The target is the ribonuclease P protein component from Mobiluncus.

Target sequence: MLAKANRLTRAQDFRQAMREGCHAHCHNMVFHQYLGNGSEPARIGFVVAKRFVKHATGRNLVKRRLRHLVRDRITEFPAGSLNVFYAKAGIAEVDYPQLENQIQILLRKMAHKQHGDRDFVSPSRSC

Starting nanobody, numbered sequentially along the chain: QVQLVETGGGLVQAGGSLRLSCAASGSIVPILLMGWFRQAPGKEREFVATITMFVPVTYYADSVKGRFTISRDNGKNMVYLQMHSLKPEDTAIYYCAAKPANGGPARSDFKYWGQGTQVTVSS

The two are predicted to dock like this:
Amino acid sequence: MLAKANRLTRAQDFRQAMREGCHAHCHNMVFHQYLGNGSEPARIGFVVAKRFVKHATGRNLVKRRLRHLVRDRITEFPAGSLNVFYAKAGIAEVDYPQLENQIQILLRKMAHKQHGDRDFVSPSRSC
Amino acid sequence: QVQLVETGGGLVQAGGSLRLSCAASGSIVPILLMGWFRQAPGKEREFVATITMFVPVTYYADSVKGRFTISRDNGKNMVYLQMHSLKPEDTAIYYCAAKPANGGPARSDFKYWGQGTQVTVSS
């Protein structure tokens, strides 16, 4: 269960993360991160659209699995950040180990973007 | 005001090892990335290694790959540079540097710098 202080709940915060943050893609999810300049707890939210998971019970199950996986990784999110995991096609068919692997990949890709990469042999595009 | 303090420099023979440490203190915002740069006399400051502080991703200059290892303490603003197989050309002042969070997707530069620690490698 994800702590209340770490839950993204306000619509404007979802919009800020998705419109003004960086993003990274994996097979069944997009991850958005907006880096704040404060020290409050990181906030994480989840979007599972009806077009990808028809029934509310299925959408709630996907969100519950994601919350559980993120709870164990809360220290991997910068303080002051707004974070959104946006589920895409096929998300309901992903088993738990693969869902965890995709979260790890997304977090690693986002950390890579923090480098800015001007200093390296093959610099990555920053957001 | 963020302060970076380097320790661990010194004199060592070629082939030897040193471990540098850097502590960042006084930050109100999270430090996203810390790293090491070096400057030899008469040369420009050059990149050595960086590590991201929340999900560790490392980068190294080609000249130090396989010989140097950057690491950090989980939950602390502390980084280490373990140096092995040191060569005379590694002789330089080594500087710790840090990138803070700066709001939004905007890329930040290394804003905070230590005063440096001398590493001298004798032949």

All structures and outcomes here were computed, not measured, with each effect judged at the predicted interface.

## Variant 1: T50N/A106R

In the binder, Thr50 of CDR2 hydrogen-bonded to target His115, while Ala106 of CDR3 had no steady contact. Predicted affinity rose, and both replacements were carried forward. Asn50 only brushed target Asp117, and Arg106 found no steady partner. Nearby, binder Leu32 took up contact with target His115, and binder Leu33 moved from that residue to Gly116 and Asp117. This rearrangement may explain the gain, but neither replacement can be credited alone.

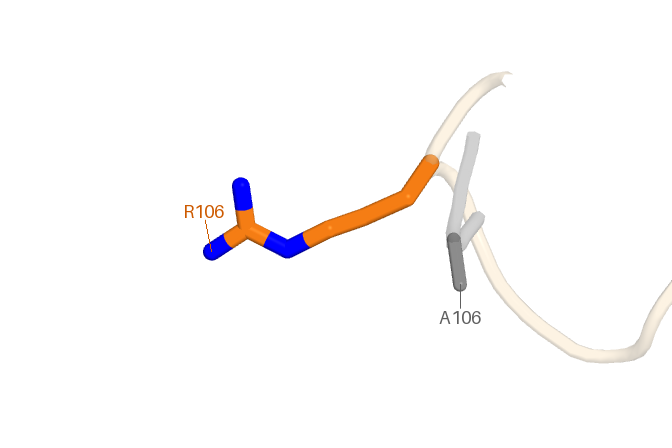
A106R, with the old side chain gray and the new one orange; target residues, otherwise blue, are too distant to be drawn. These views use one predicted model apiece and draw its polar contacts as dashes; the text counts only contacts that most of the models share.

## Variant 2: P30A/N50R

Binder Pro30 in CDR1 rested against target Pro78 and Ala79, and binder Asn50 lightly touched target Asp117. The variant was strongly disfavored by the calculation, and no reliable binding arrangement emerged. Arginine might have paired with the aspartate, but its bulk, or the loss of proline's rigid ring, may have mattered more.

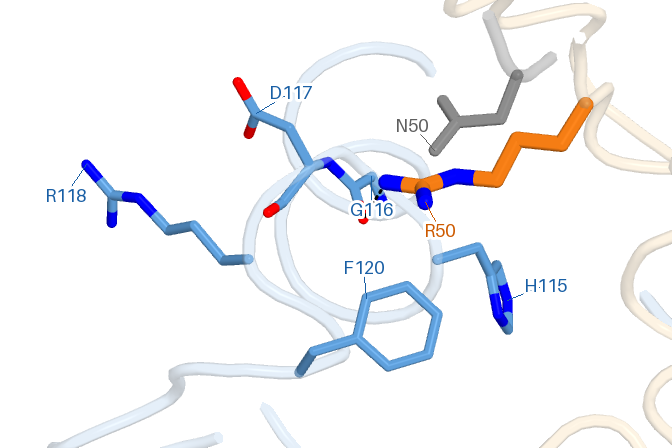
N50R beside target His115, Gly116, Asp117, Arg118 and Phe120.

## Variant 3: V57A/G104S

Binder Val57 in CDR2 grazed target Arg108, Ala111 and His112; binder Gly104 in CDR3 grazed target Tyr34, Leu35 and Gln114. A large predicted loss followed, and the nanobody could not be placed with confidence. Such light contacts do not explain so large an effect, though either residue may have supported its loop's shape.

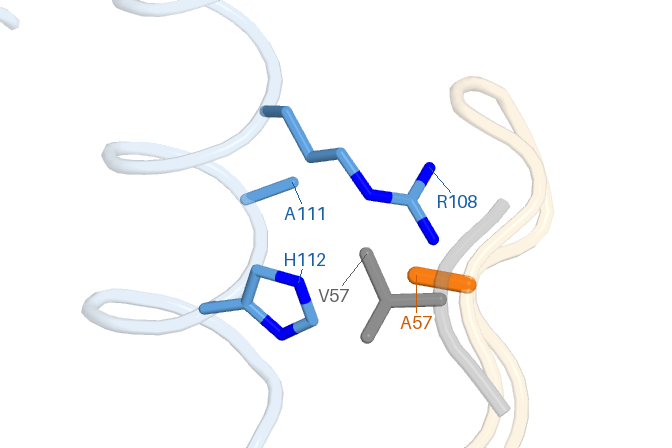
V57A with target Arg108, Ala111 and His112.

## Variant 4: L32E/R107L

The binder's CDR1 Leu32 lay against target Leu35, Pro78 and His115, and its CDR3 Arg107 against target Gln114, Arg118 and Val121. Predicted affinity fell sharply, leaving no dependable model of the complex. A likely cost was putting a carboxylate, which prefers water, into a largely nonpolar patch, although losing the arginine may have contributed.

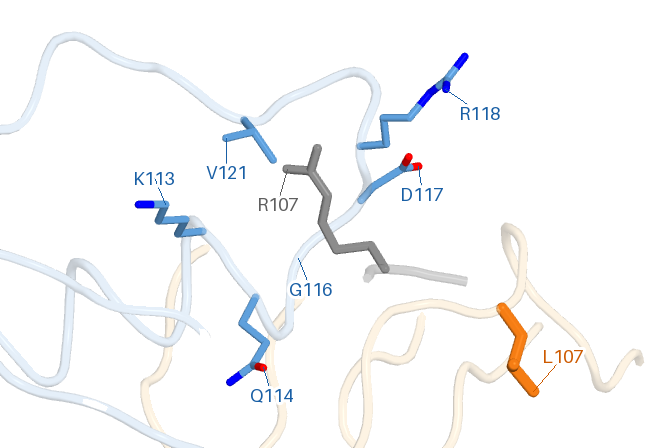
R107L laid onto the earlier design's pose, near target Gln114, Asp117, Arg118 and Val121.

## Variant 5: L32M/L33H

Two adjacent CDR1 leucines of the binder were replaced: Leu32, which contacted target Leu35, Pro78 and His115, and its neighbor Leu33, which met target Gly116 and Asp117. The pair greatly underperformed in silico, and its position on the target was uncertain. Methionine is nonpolar but unbranched, and histidine is a polar ring, so shape, polarity or both may have been responsible.

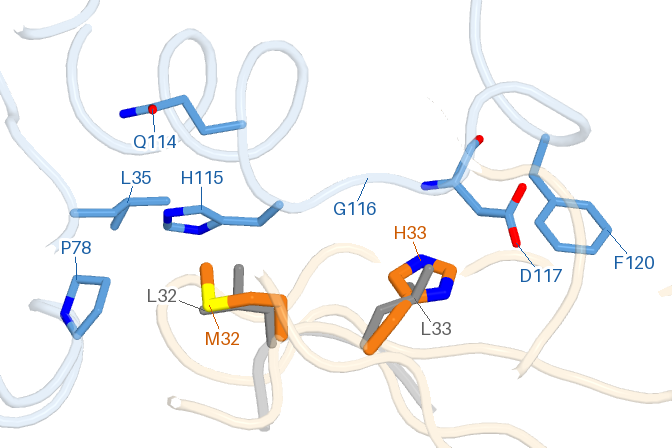
L32M/L33H among target Leu35, Pro78, His115, Gly116 and Asp117.

## Variant 6: V29S/P105G

Binder Val29 in CDR1 leaned on target Asn37, while binder Pro105 in CDR3 skimmed target Glu20, Gly21, Cys22 and Gln114. Predicted affinity was essentially unchanged, so variant 1 remained the best design so far. Ser29 kept the Asn37 contact and hydrogen-bonded to its backbone, and Gly105 formed a backbone-to-backbone hydrogen bond with target Leu35. New hydrogen bonds need not pay: they replace bonds to water, and glycine's flexibility may have offset any benefit.

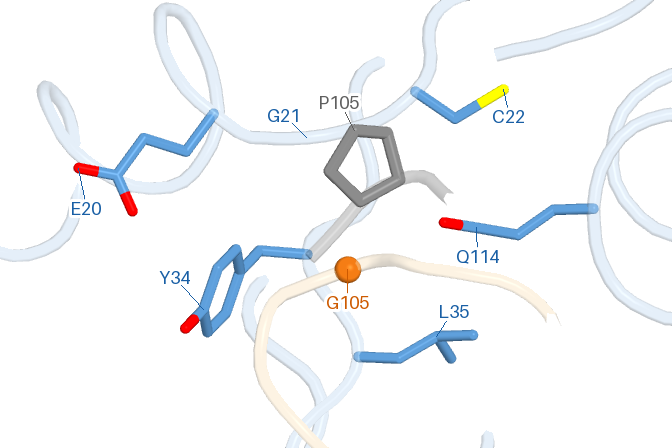
P105G with target Glu20, Gly21, Cys22, Tyr34, Leu35 and Gln114.

## Variant 7: L32I/R107S

Binder Leu32 bridged target Leu35, Pro78 and His115, and binder Arg107 lay along target Gln114, Arg118 and Val121. The predicted effect was negative. Ile32 retained only His115, and Ser107 had no steady contact. Binder Tyr59 also traded target Phe120 for Val121, and binder Arg106 approached the like-charged target Arg118. Isoleucine branches nearer the backbone than leucine and probably filled the site less well, but the lost arginine contacts and charge repulsion could also have counted.

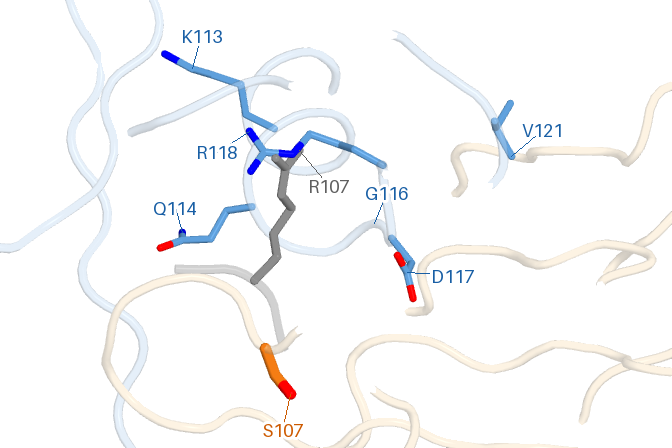
R107S near target Gln114, Asp117, Arg118 and Val121.

## Variant 8: T52F/V55P

In CDR2, binder Thr52 sat against target Ala111 and His115, and binder Val55 against target Glu76, Leu107 and Arg108, all on target helices. The calculation heavily disfavored the variant and gave no trustworthy placement. Phenylalanine may have been too large for the space beside the helix, while proline may have distorted the binder's loop.

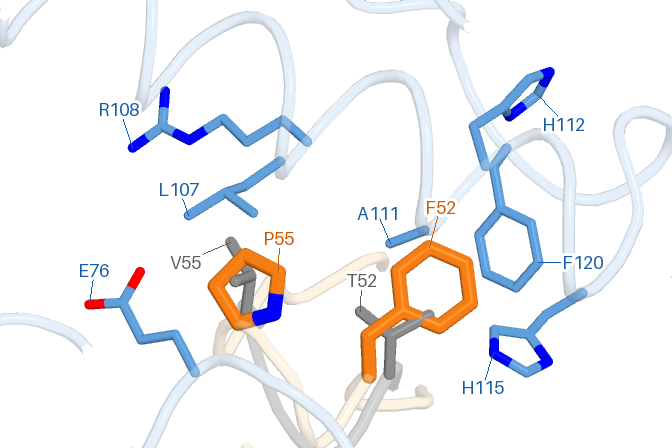
T52F/V55P facing target Glu76, Leu107, Arg108, Ala111 and His115.

## Variant 9: V29H/G103A

Binder Val29 contacted target Asn37, and binder Gly103 in CDR3 just reached target Leu35 and Asn37. This variant outperformed variant 1 in silico and became the best design so far, with both replacements kept. His29 lay against Asn37 and hydrogen-bonded to its backbone, whereas Ala103 had no steady contact. Target Asp117 left binder Leu33 and met binder Tyr59. Serine had also bonded to that backbone in variant 6 without a net gain, so histidine's broader surface or a stiffer CDR3 may have made the difference.

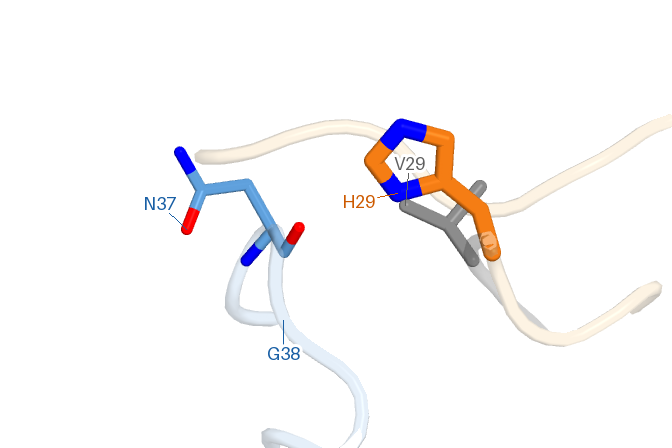
V29H beside target Asn37 and Gly38.

## Variant 10: L33I/T52L

Binder Leu33 now rested on target Gly116 alone, while binder Thr52 still met target Ala111 and His115. The result was a large predicted loss, without a reliable structure of the complex. As in variant 8, a bigger side chain at position 52 may have crowded the target helix, though both variants carried a second replacement.

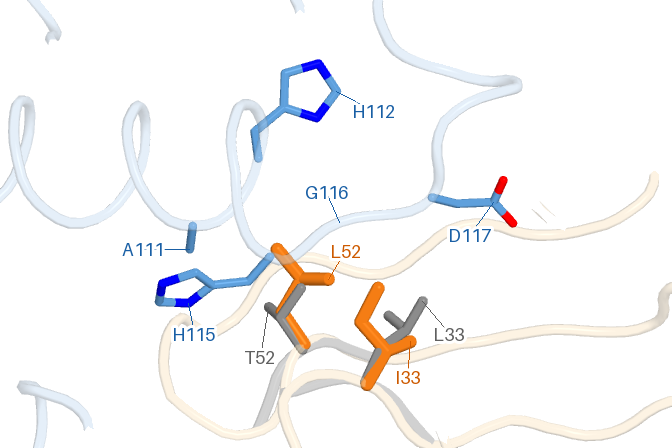
L33I/T52L laid onto the earlier design's pose, with target Ala111, His112, His115, Gly116 and Asp117.

## Variant 11: F54L/A103T

The ring of binder Phe54 in CDR2 covered target Glu76, Phe77 and Pro78; binder Ala103 had no steady partner. Predicted affinity fell steeply, and the binding geometry was unresolved. Leucine lacks the flat aromatic face that suits a neighbor such as proline, which plausibly mattered, although threonine could also have disturbed CDR3.

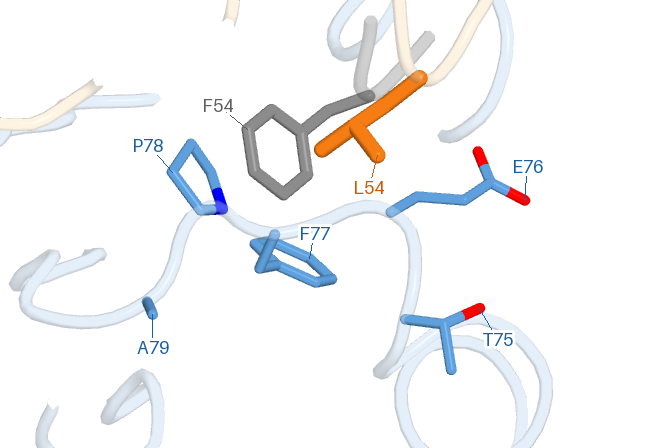
F54L against the target stretch from Thr75 to Ala79.

## Variant 12: A103G/P105T

Neither Ala103 nor Pro105 of the binder's CDR3 was in steady contact with the target. Restoring the glycine and replacing the proline had a negative predicted effect. Gly103 brushed target Tyr34, Leu35 and Asn37, binder Thr105 brushed target Glu20 and Cys127, and binder Lys99 gained a hydrogen bond to the backbone of target Gly116. These added contacts do not explain the loss; a more flexible loop might.

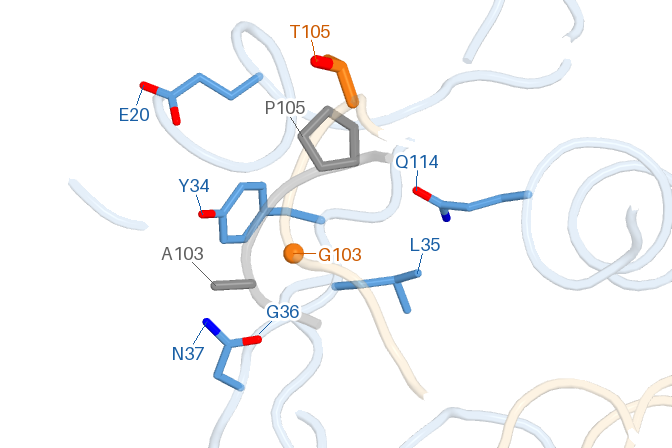
A103G/P105T near target Glu20, Tyr34, Leu35 and Asn37.

## Variant 13: F54L/R107L

Binder Phe54 lay over target Glu76, Phe77 and Pro78, and binder Arg107 now rested against target Asp117. The variant underperformed by a wide margin in silico, and its contacts could not be read reliably. Sharing F54L with variant 11, it strengthened the suspicion that the ring mattered, but it also removed a positive charge from beside an aspartate.

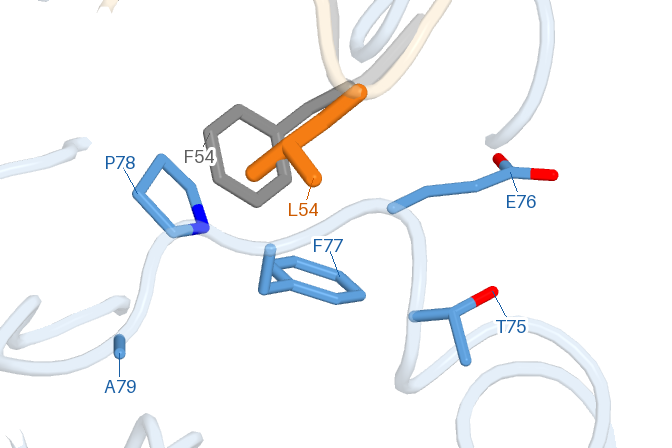
F54L laid onto the earlier design's pose, beside target Glu76, Phe77 and Pro78.

## Variant 14: Y59L/G104N

Binder Tyr59 in CDR2 hydrogen-bonded to target His112 and nestled against it and target Gly116, Asp117 and Phe120. Binder Gly104 had no steady contact. The variant was disfavored by the calculation. Leu59 kept only Phe120, and Asn104 gained no steady partner. Binder Asn50 also lost a hydrogen bond it had by then formed to target Asp117, and binder Thr52 parted from target Ala111. Without tyrosine's reach and hydroxyl, this part of the interface probably loosened.

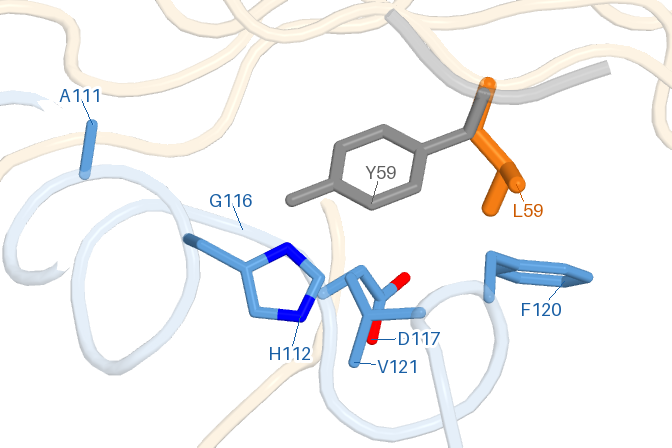
Y59L with target His112, Gly116, Asp117 and Phe120.

## Variant 15: L32F/F54M

Binder Leu32 touched target Pro78 and His115, while binder Phe54 touched target Glu76, Phe77 and the same Pro78. The predicted effect was strongly negative, and no convincing complex was obtained. Both new residues were hydrophobic, which suggests that the surface around target Pro78 called for particular shapes as well as nonpolar character.

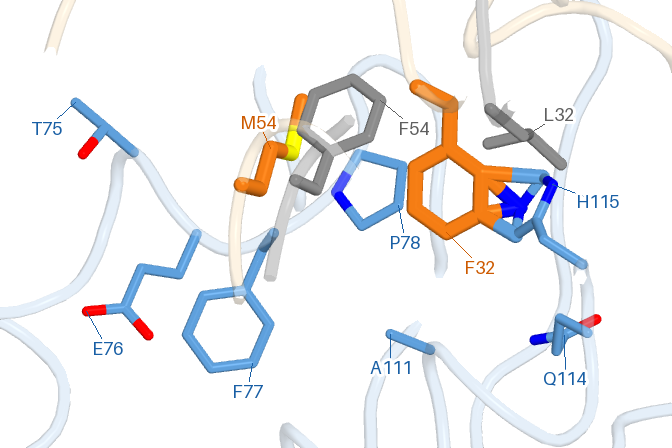
L32F/F54M around target Glu76, Phe77, Pro78 and His115.

## Variant 16: L33M/N102D

Binder Leu33 sat on target Gly116, and binder Asn102 in CDR3 made glancing contact with target Leu35 and Gly36. Predicted affinity fell. Met33 still met Gly116, and Asp102 grazed target Leu35 and Asn37, while target Ala111 exchanged binder Thr52 for binder Val55. These small shifts offer no clear explanation, though a more flexible side chain or an unpaired charge could have carried a cost.

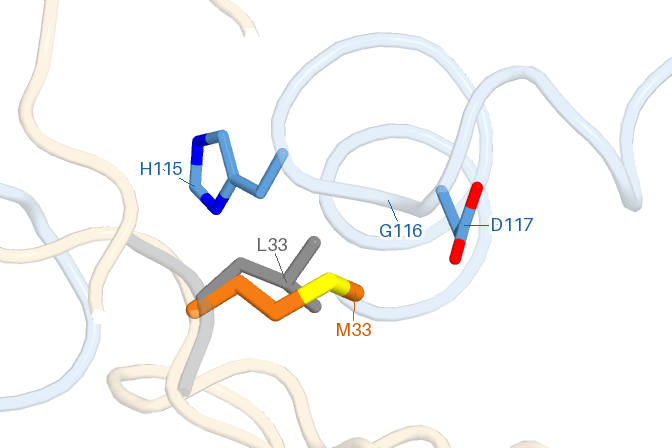
L33M beside target His115, Gly116 and Asp117.

## Variant 17: L33N/F54L

Binder Leu33 contacted target Gly116, and binder Phe54 spanned target Glu76, Phe77 and Pro78. Replacing them brought a large predicted loss. Asn33 hydrogen-bonded to the backbone of target His115, and binder Leu54 kept Glu76 and Pro78 but lost Phe77. Target Asp117 lost both its hydrogen bond with binder Asn50 and its contact with binder Tyr59. The new polar contact apparently could not make up for poorer packing and the disturbance around Asp117.

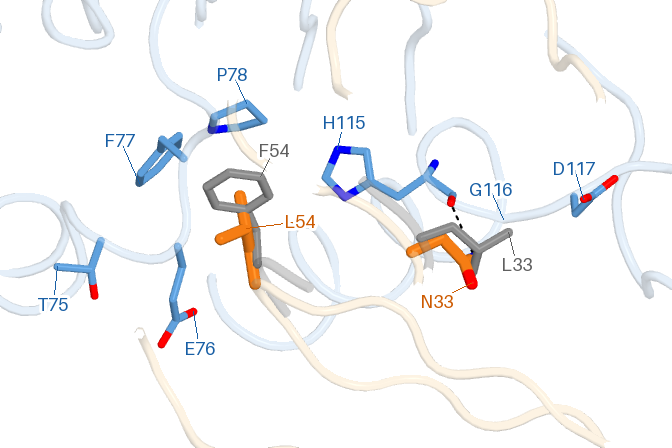
L33N/F54L with target Glu76, Phe77, Pro78, His115, Gly116 and Asp117.

## The overall best design

Variant 9, carrying V29H/T50N/G103A/A106R, was the best overall and represented a predicted gain over the starting nanobody. Its interface was modelled with confidence.

Final sequence: QVQLVETGGGLVQAGGSLRLSCAASGSIHPILLMGWFRQAPGKEREFVANITMFVPVTYYADSVKGRFTISRDNGKNMVYLQMHSLKPEDTAIYYCAAKPANAGPRRSDFKYWGQGTQVTVSS

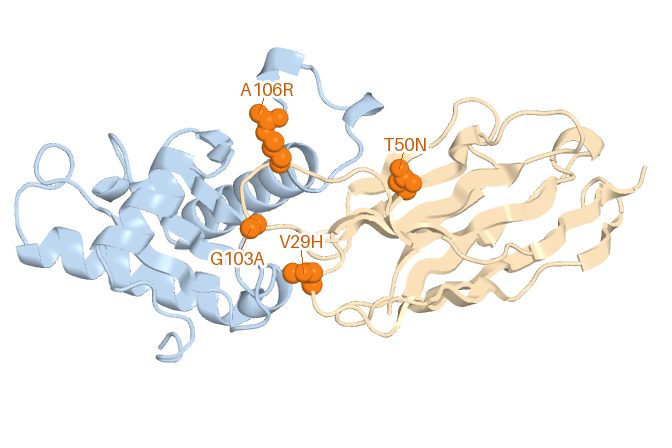
The whole final complex, with the target pale blue, the binder pale orange and the side chains that differ from the start as orange spheres.

## What the predictions favored

The predictions favored a binder that used mainly CDR1 and CDR2 to cover two target stretches, Glu76 to Ala79 and Leu107 to Phe120. On the first, they favored an aromatic ring at binder position 54, supported by Pro30 and by a leucine at 32 that bridged target Pro78 and His115. On the second, they favored a small threonine at binder position 52, a leucine at 33 and a tyrosine at 59 that both packed and hydrogen-bonded. Binder Val55 linked the two stretches, and the binder's framework Phe47, never varied, met target Phe120.

The predicted gains came with polar side chains facing target loops: binder His29 at target Asn37, and binder Asn50 at target Asp117. Each arrived with a CDR3 replacement that made no steady contact. Since every variant changed two positions, all of these single-residue preferences are inferences.

The calculations argued against removing the ring at binder position 54 or 59, enlarging 50 or 52, or replacing Leu32 or Leu33, even with similar residues. Variants that gave up binder Pro30, Val55, Val57, Gly104 or Arg107 were also disfavored. On this target, an added hydrogen bond was not enough for a predicted gain, and the favored designs kept the close-fitting hydrophobic side chains in place.